# Substitutions in a minibinder directed at HmrR

HmrR is a helix-turn-helix transcriptional regulator from *Sinorhizobium medicae*. The site considered here spans several helices and a connecting loop, mixing charged and hydrophobic side chains.

Target sequence: MNIGEASKVSGVSSKMIRYYEQIGLISPAVRTASSYRTYGDNDVHTLRFIRRARDLGFSVEQIKELLALWRDRSRASSDVKAVALEHIAELERKIAAIQDMTRTLKHLASHCHGDGRPDCPIIEEMAKGGGAAKTEINPRFGVASLK

Starting 82-residue minibinder: GPGEKLSYEELKARVLSVIKSADAGKLPEVKENIANNADHAESISLQEEFVDLLEKIDDEDDPAYQIATAALDALAEAKARQ

This is the structural model for those sequences.
């Protein structure tokens, strides 16, 4: 099938199919006599795998590892589980950071009048440490550190 | 181009600025900044940033697509030179 057909059946855009081919996540496409790319059933299965893993937030580098494990008939399921558990731990760290941001904003909002008055702790927190500061990178004032 | 050593955040901000402005005239600067500054650990994080942008660009003729693709190529080359 051509790249447009592969894109439709896999849910991966044609530009991302070309990118995944370029970085070796899928095999180089077999080309027609007119130099158009062609894709087989194995390519489509790999693209669907990549799309589903991207939907779960896996990085390209993690997907490279998962594809290697999927292709390895002697793989240990513990190796697949370890990749997933590491990713879960990263997602949990992000959840905790977002929860910290939410708690900070809830605290600031509970101390804001929420009326026509100009004073607001939300704005004051964001303006904190500003002023004559240089253009160099400043710490994120009052916002939970996302890492 | 600039021979200055850039921190991860400075490198990221400069490349993202060029992608977001779609300023294809700065493509050589993008490539040089990545070649001079990206290390292996930071290249994985930058790769994900630029892949996320690439996924959102619908039009392949958009200069932003060209710049993001070139940035990813430059990261791959820098990684290979270990």
């Amino acid at each position: 099938m051509n790249i447009g057909e592969a894109s439709k059946v896999s849910g991966v855009s044609s530009k991302m199919i070309r990118y995944y081919e370029q970085i070796g996540l899928i095999s180089p496409a077999v080309r027609t006599a007119s130099s158009y790319r062609t894709y087989g059933d194995n390519d489509v299965h790999t693209l669907r795998f990549i799309r589903r893993a991207r939907d779960l937030g896996f990085s390209v580098e993690q997907i490279k590892e998962l594809l290697a494990l999927w292709r390895d008939r002697s793989r240990a399921s513990s190796d697949v589980k370890a990749v997933a558990l590491e990713h879960i731990a990263e997602l949990e760290r992000k959840i905790a950071a977002i929860q910290d941001m939410t708690r900070t904003l809830k605290h600031l909002a509970s101390h804001c009048h929420g009326d026509g008055r100009p004073d607001c702790p939300i704005i004051e927190e964001m303006a904190k440490g500003g002023g004559a500061a240089k253009t160099e990178i400043n710490p994120r004032f009052g916002v939970a550190s996302l890492k | 181009g600039p021979g200055e050593k850039l921190s991860y955040e400075e490198l990221k901000a400069r490349v993202l600025s060029v992608i977001k402005s779609a300023d294809a005239g700065k493509l050589p600067e993008v490539k040089e900044n990545i070649a001079n500054n990206a290390d292996h650990a930071e290249s994985i994080s930058l790769q994900e940033e630029f892949v996320d942008l690439l996924e959102k660009i619908d039009d392949e003729d958009d200069p932003a697509y060209q710049i993001a693709t070139a940035a990813l190529d430059a990261l791959a080359e820098a990684k290979a030179r270990q």

Initially, the binder's third helix supplies most of the interface. Its Glu48, Asp52 and Glu55 form salt bridges with target Arg54, while its Val51 and Leu54 together cover target Met16, Tyr19 and Val60. Further along, binder Glu60 pairs with target Arg18, and binder Tyr65 rests against target Lys15. However plausible, all structures and binding effects described here are computed rather than measured.

Each step introduces substitutions into the reference, the best binder so far.

## Step 1: Glu29Asp

Relative to the reference, Glu29Asp is predicted to bind worse. Glu29, in the second helix, has no stable target contact, and the variant cannot be placed confidently, so contacts do not explain the loss. The starting design remains the reference.

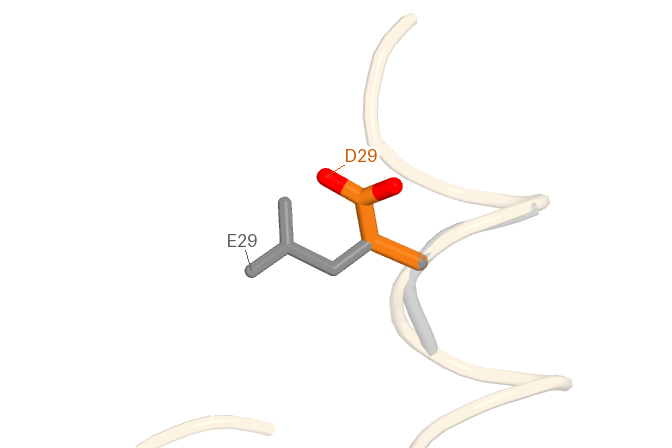
Glu29Asp, with the old binder overlaid on the new pose, the old side chain gray and the new orange; target residues, blue elsewhere, are too distant to appear. The close-ups each come from a single predicted structure, whose polar contacts are dashed; the text goes by what most predictions agree on, which may be fewer bonds.

## Step 2: Glu9Tyr + Tyr65Trp + Lys79Tyr

If Glu9Tyr + Tyr65Trp + Lys79Tyr is applied, binding is expected to rise. In the fourth helix, Trp65 keeps the contact with target Lys15 and adds Tyr19, plausibly because indole offers a broader surface. Tyr79 lies against target Glu61, which lysine only grazed, and previously uninvolved position 9, in the first helix, meets target Met101. The pose shifts, with binder Val51 exchanging target Tyr19 for Arg54. All three substitutions carry forward, their individual contributions unresolved here.

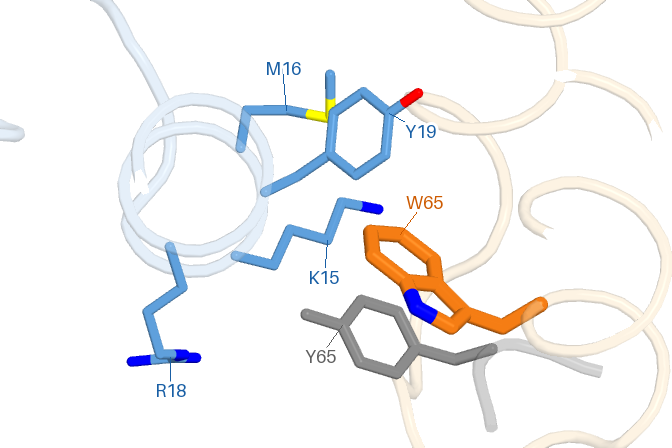
Tyr65Trp beside target Lys15, Met16, Arg18 and Tyr19.

## Step 3: Lys26Arg + Ile57Val + Trp65Tyr

With Lys26Arg + Ile57Val + Trp65Tyr, the binder is predicted to hold the target far less avidly. In the reference, second-helix Lys26 lacks a steady partner, loop residue Ile57 hydrogen-bonds to target Lys15 through its backbone, and Trp65 covers target Lys15 and Tyr19. No reliable pose shows what survives, and the variant is dropped.

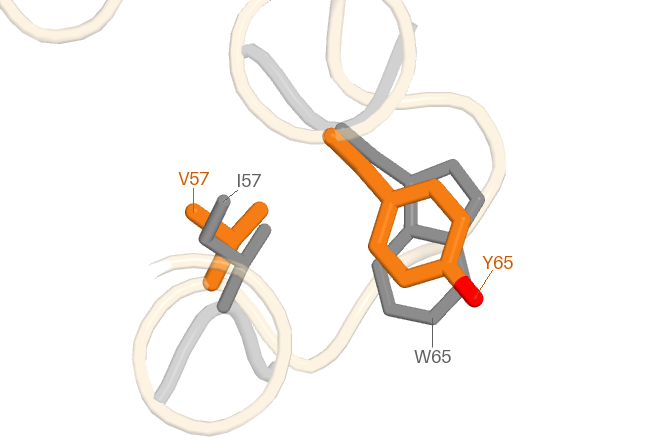
Trp65Tyr and Ile57Val, with the old binder overlaid on the new pose and no target residue within range.

## Step 4: Lys26Arg + Ile57Val

Predicted binding with Lys26Arg + Ile57Val worsens, so the reference stands. Placement is again uncertain, leaving the fate of the backbone bond to target Lys15 unknown. The loss is milder than in step 3, suggesting that removing Trp65 adds to the damage there.

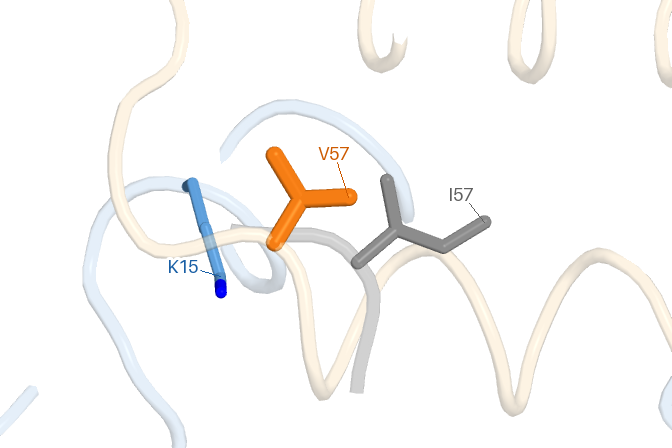
Ile57Val beside target Lys15.

## Step 5: Gln47Ser + Ala68Leu

The computed effect of Gln47Ser + Ala68Leu on binding is positive. In the third helix, Gln47 only brushes target Ser59, Val60 and Glu61, whereas the shorter serine hydrogen-bonds to Glu61 in a shifted pose. Position 68, in the fourth helix, has no persistent target contact before or after, so any contribution is presumably indirect. Both substitutions enter the reference.

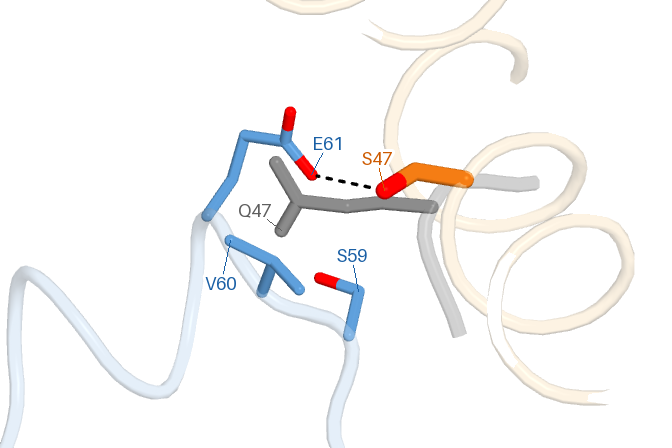
Gln47Ser beside target Ser59, Val60 and Glu61.

## Step 6: Asp52Tyr + Trp65Tyr + Tyr79Glu

Against the reference, Asp52Tyr + Trp65Tyr + Tyr79Glu is predicted to bind far worse and is discarded. It removes an acid paired with target Arg54 and the indole that now spans target Lys15, Met16 and Tyr19. It also puts a negative charge where Tyr79 met target Glu61. Each could hurt, but no dependable pose distinguishes them.

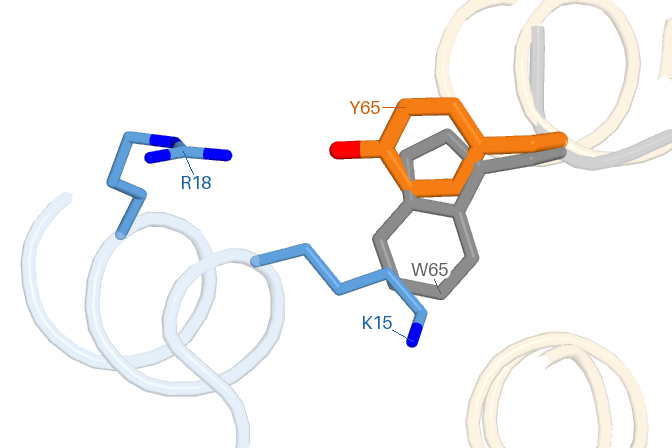
Trp65Tyr near target Lys15 and Arg18, with the old binder overlaid on the new pose.

## Step 7: Tyr9Glu + Trp65Tyr + Tyr79Lys

If Tyr9Glu + Trp65Tyr + Tyr79Lys is applied, reversing step 2, binding is expected to fall sharply. Tyr65 retains target Lys15 but loses Met16 and Tyr19. Lys79 replaces packing against target Glu61 with a salt bridge, and position 9, disengaged in the reference, grazes target Arg140. The shifted pose gains polar contacts elsewhere, which apparently cannot offset the lost aromatic packing. The reference is kept.

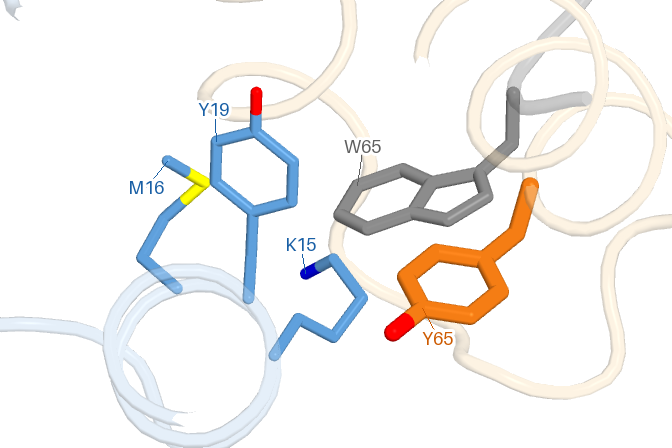
Trp65Tyr beside target Lys15, Met16 and Tyr19.

## Step 8: Lys20Arg + Lys56Ala + Trp65Tyr

With Lys20Arg + Lys56Ala + Trp65Tyr, the modelled binder may well bind far less avidly, and it is set aside. First-helix Lys20 has no lasting target contact, and loop residue Lys56 only skims target Lys15. Losing the tryptophan's packing is therefore the likeliest cause, although the new pose is uncertain.

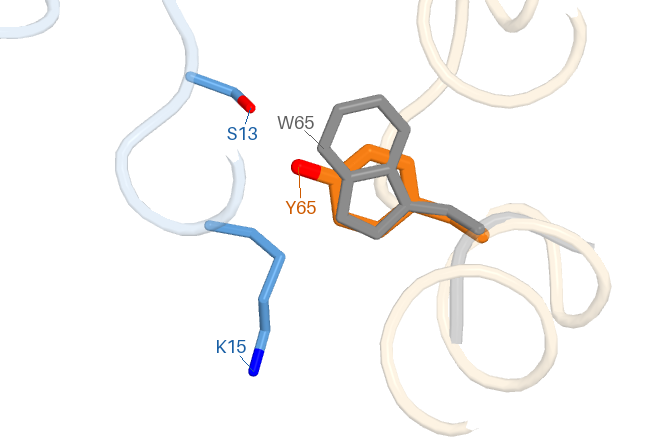
Trp65Tyr near target Ser13 and Lys15, with the old binder overlaid on the new pose.

## Step 9: Ile44Thr + Ile57Gln + Glu60Trp

Predicted binding with Ile44Thr + Ile57Gln + Glu60Trp worsens greatly, leaving the reference unchanged. The replaced residues respectively contact target Gln62, Lys15, and both Lys15 and Arg18. Tryptophan cannot reproduce the loop's salt bridge to Arg18, but without a trustworthy pose this is only one possible explanation.

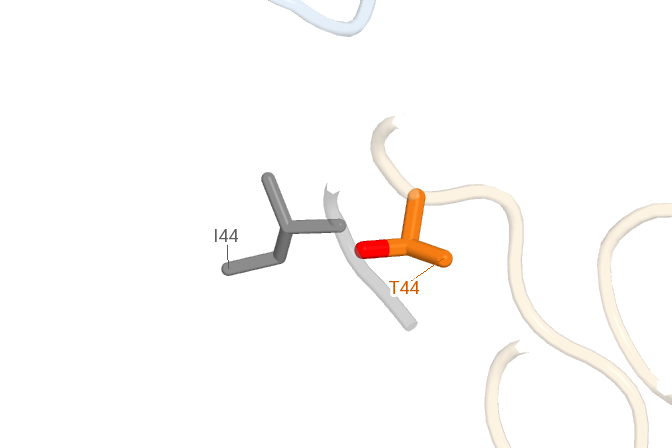
Ile44Thr, with the old binder overlaid on the new pose and no target residue near enough to draw.

## Step 10: Glu55Leu + Trp65Tyr + Leu75Asn

The computed effect of Glu55Leu + Trp65Tyr + Leu75Asn is strongly negative. Glu55 lies against target Met16 and pairs with target Arg54, a charge interaction unavailable to leucine. The indole is also lost, while fourth-helix Leu75 had only marginal contact with target Glu61. The variant cannot be positioned reliably and is not retained.

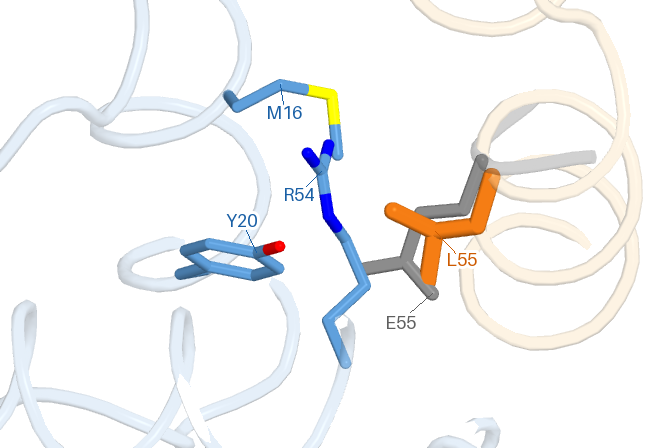
Glu55Leu near target Met16, Tyr20 and Arg54, with the old binder overlaid on the new pose.

## Step 11: Ser7His + Ile44Thr + Val51Gln

Relative to the reference, Ser7His + Ile44Thr + Val51Gln is predicted to bind far worse and is dropped. Loop residue Ser7 has no regular partner, Ile44 meets target Gln62, and Val51 sits against target Arg54 and Val60. A longer, polar glutamine may fit poorly there, though the pose is unresolved and Ile44Thr also features in the loss at step 9.

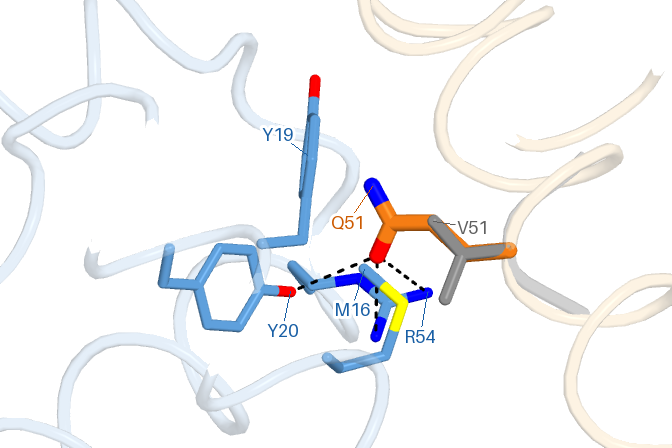
Val51Gln near target Met16, Tyr19, Tyr20 and Arg54, with the old binder overlaid on the new pose.

## Step 12: Tyr9Glu + Trp65Phe

If Tyr9Glu + Trp65Phe is applied, binding is expected to drop steeply. No convincing pose emerges. Since Tyr9 has no stable target contact, a reasonable inference is that phenylalanine cannot match the indole's coverage of target Lys15, Met16 and Tyr19. The reference stays.

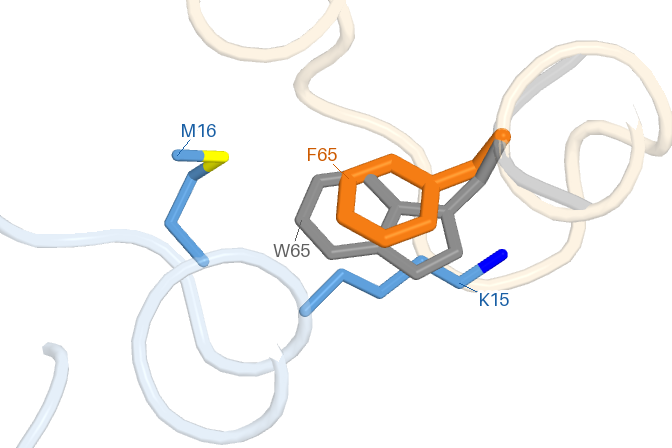
Trp65Phe near target Lys15 and Met16, with the old binder overlaid on the new pose.

## Step 13: Ala13Leu + Ser47Asn + Trp65Tyr

With Ala13Leu + Ser47Asn + Trp65Tyr, the binder is predicted to bind much less avidly. First-helix Ala13 makes no steady target contact, but the other substitutions replace both the serine bonded to target Glu61 and the broadly packed tryptophan. The resulting contacts are uncertain, and nothing carries forward.

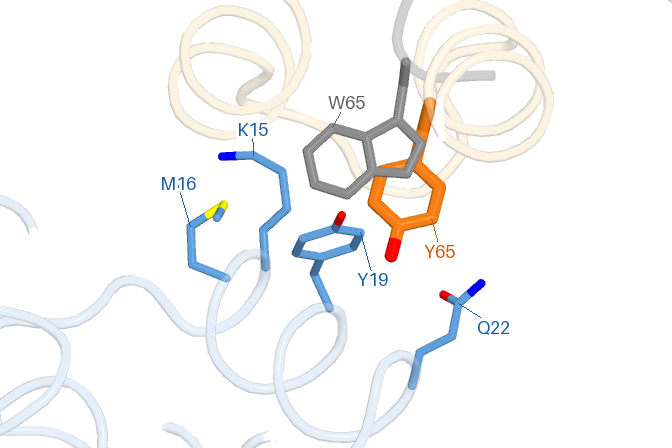
Trp65Tyr beside target Lys15, Met16, Tyr19 and Gln22.

## Step 14: Trp65Tyr

Predicted binding with Trp65Tyr alone worsens. Tyrosine keeps target Lys15 but gives up Met16 and Tyr19, and in the shifted pose binder Glu48 loses its salt bridge to target Arg54. This isolates a benefit of Trp65, which is retained. The larger losses in earlier combinations suggest that the accompanying substitutions also matter.

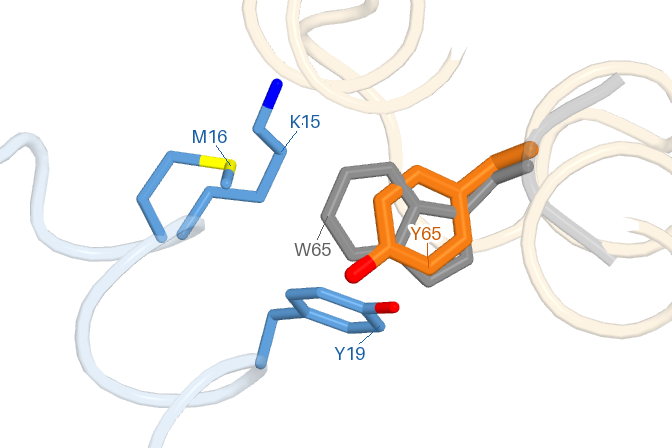
Trp65Tyr with target Lys15, Met16 and Tyr19.

## Step 15: Tyr9Glu

The computed effect of Tyr9Glu on binding is roughly neutral. Where tyrosine had no steady partner, glutamate meets target Phe141 and Ala144 in a shifted pose, and binder Tyr8 and Lys12 also reach the target's C-terminal segment. These peripheral contacts appear to bring no net benefit, and the reference keeps Tyr9.

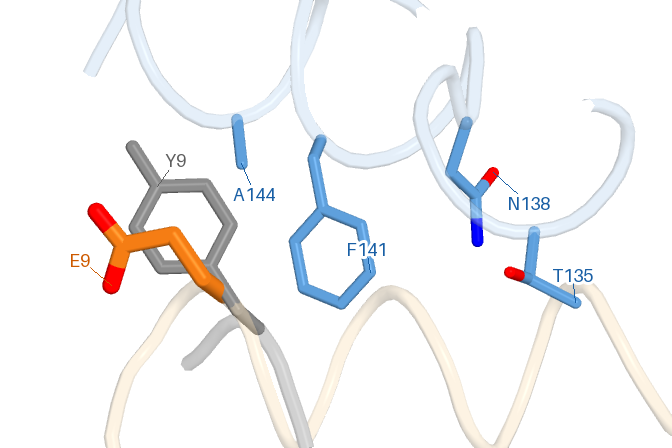
Tyr9Glu beside target Thr135, Asn138, Phe141 and Ala144.

## Step 16: Ile44Asn + Glu48Ser + Glu60Asp

Relative to the reference, Ile44Asn + Glu48Ser + Glu60Asp is predicted to bind better. Ser48 trades the salt bridge with target Arg54 and packing against target Ser59 for a hydrogen bond to the backbone of target Gly57, perhaps because a small side chain suits this loop. Asp60 preserves the contacts with target Lys15 and Arg18, while position 44 releases target Gln62. The pose shifts, bringing the binder's first helix against target Lys94, Ala97 and Ile98. All three substitutions are adopted, with none separately credited.

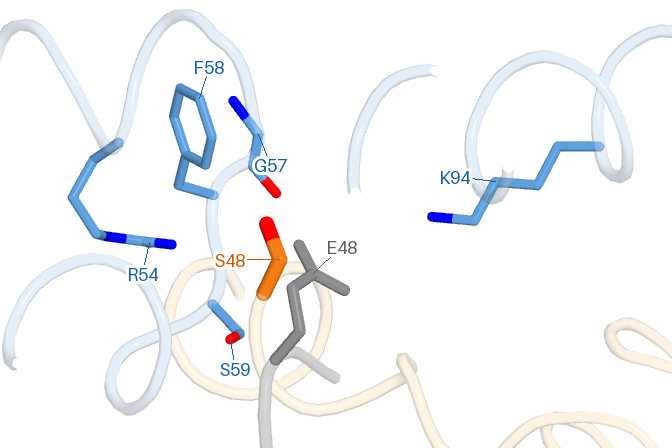
Glu48Ser beside target Arg54, Gly57, Phe58, Ser59 and Lys94.

## Step 17: Ser47Asp

If Ser47Asp is applied, binding is expected to rise slightly. Aspartate gives up the hydrogen bond to target Glu61, instead lying against target Ser59 and Val60 and bonding to the latter's backbone. Carboxylates suit backbone amides, although repulsion from Glu61 may limit the gain. As the pose shifts, binder Asn44 engages target Ser59 and Gln62, and the first-helix contacts from step 16 disappear. The substitution is kept.

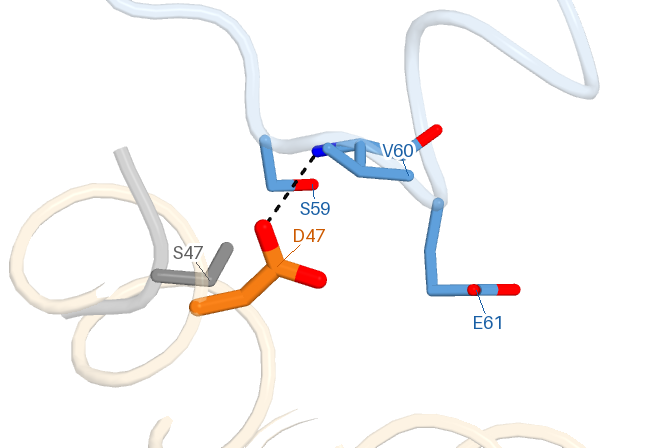
Ser47Asp beside target Ser59, Val60 and Glu61.

## The resulting design and the preferences of HmrR

The best design overall is that of step 17: GPGEKLSYYELKARVLSVIKSADAGKLPEVKENIANNADHAESNSLDSEFVDLLEKIDDDDDPAWQILTAALDALAEAYARQ

It carries Glu9Tyr + Ile44Asn + Gln47Asp + Glu48Ser + Glu60Asp + Tyr65Trp + Ala68Leu + Lys79Tyr. It is predicted to bind far better than the starting design, with moderate confidence in the modelled interface.

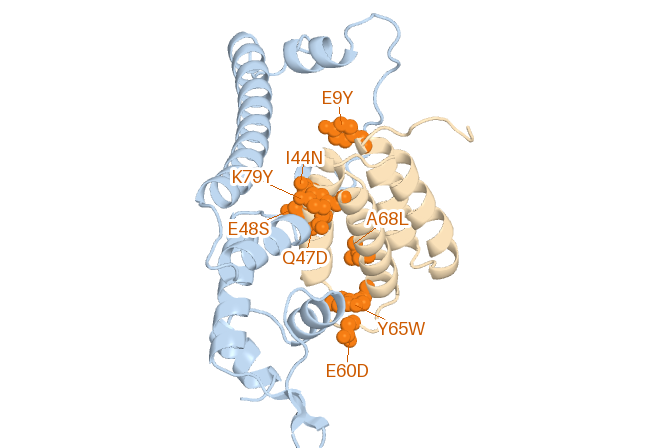
The final complex, with the target pale blue, the binder pale orange and side chains that differ from the start as orange spheres.

The predictions most clearly favor tryptophan at binder position 65, spanning target Lys15, Met16 and Tyr19, and slightly favor aspartate over serine at 47, beside the backbone of target Val60. Other preferences rest on combined substitutions or modelled contacts alone. The favored binder presents acids at 52 and 55 to target Arg54, and at 60 to target Arg18. It has hydrophobic residues at 51 and 54 against target Val60, Met16 and Tyr19, small polar residues at 44 and 48 along the target's Gly57–Ser59 loop, and tyrosine at 79 against target Glu61 and Glu65.

The predictions argue against smaller aromatics at binder position 65 and, more tentatively, against replacing the acids at 52, 55 and 60, making Val51 polar or altering Ile57. Extra contacts from the first helix come and go with the pose and are a poor guide to predicted binding.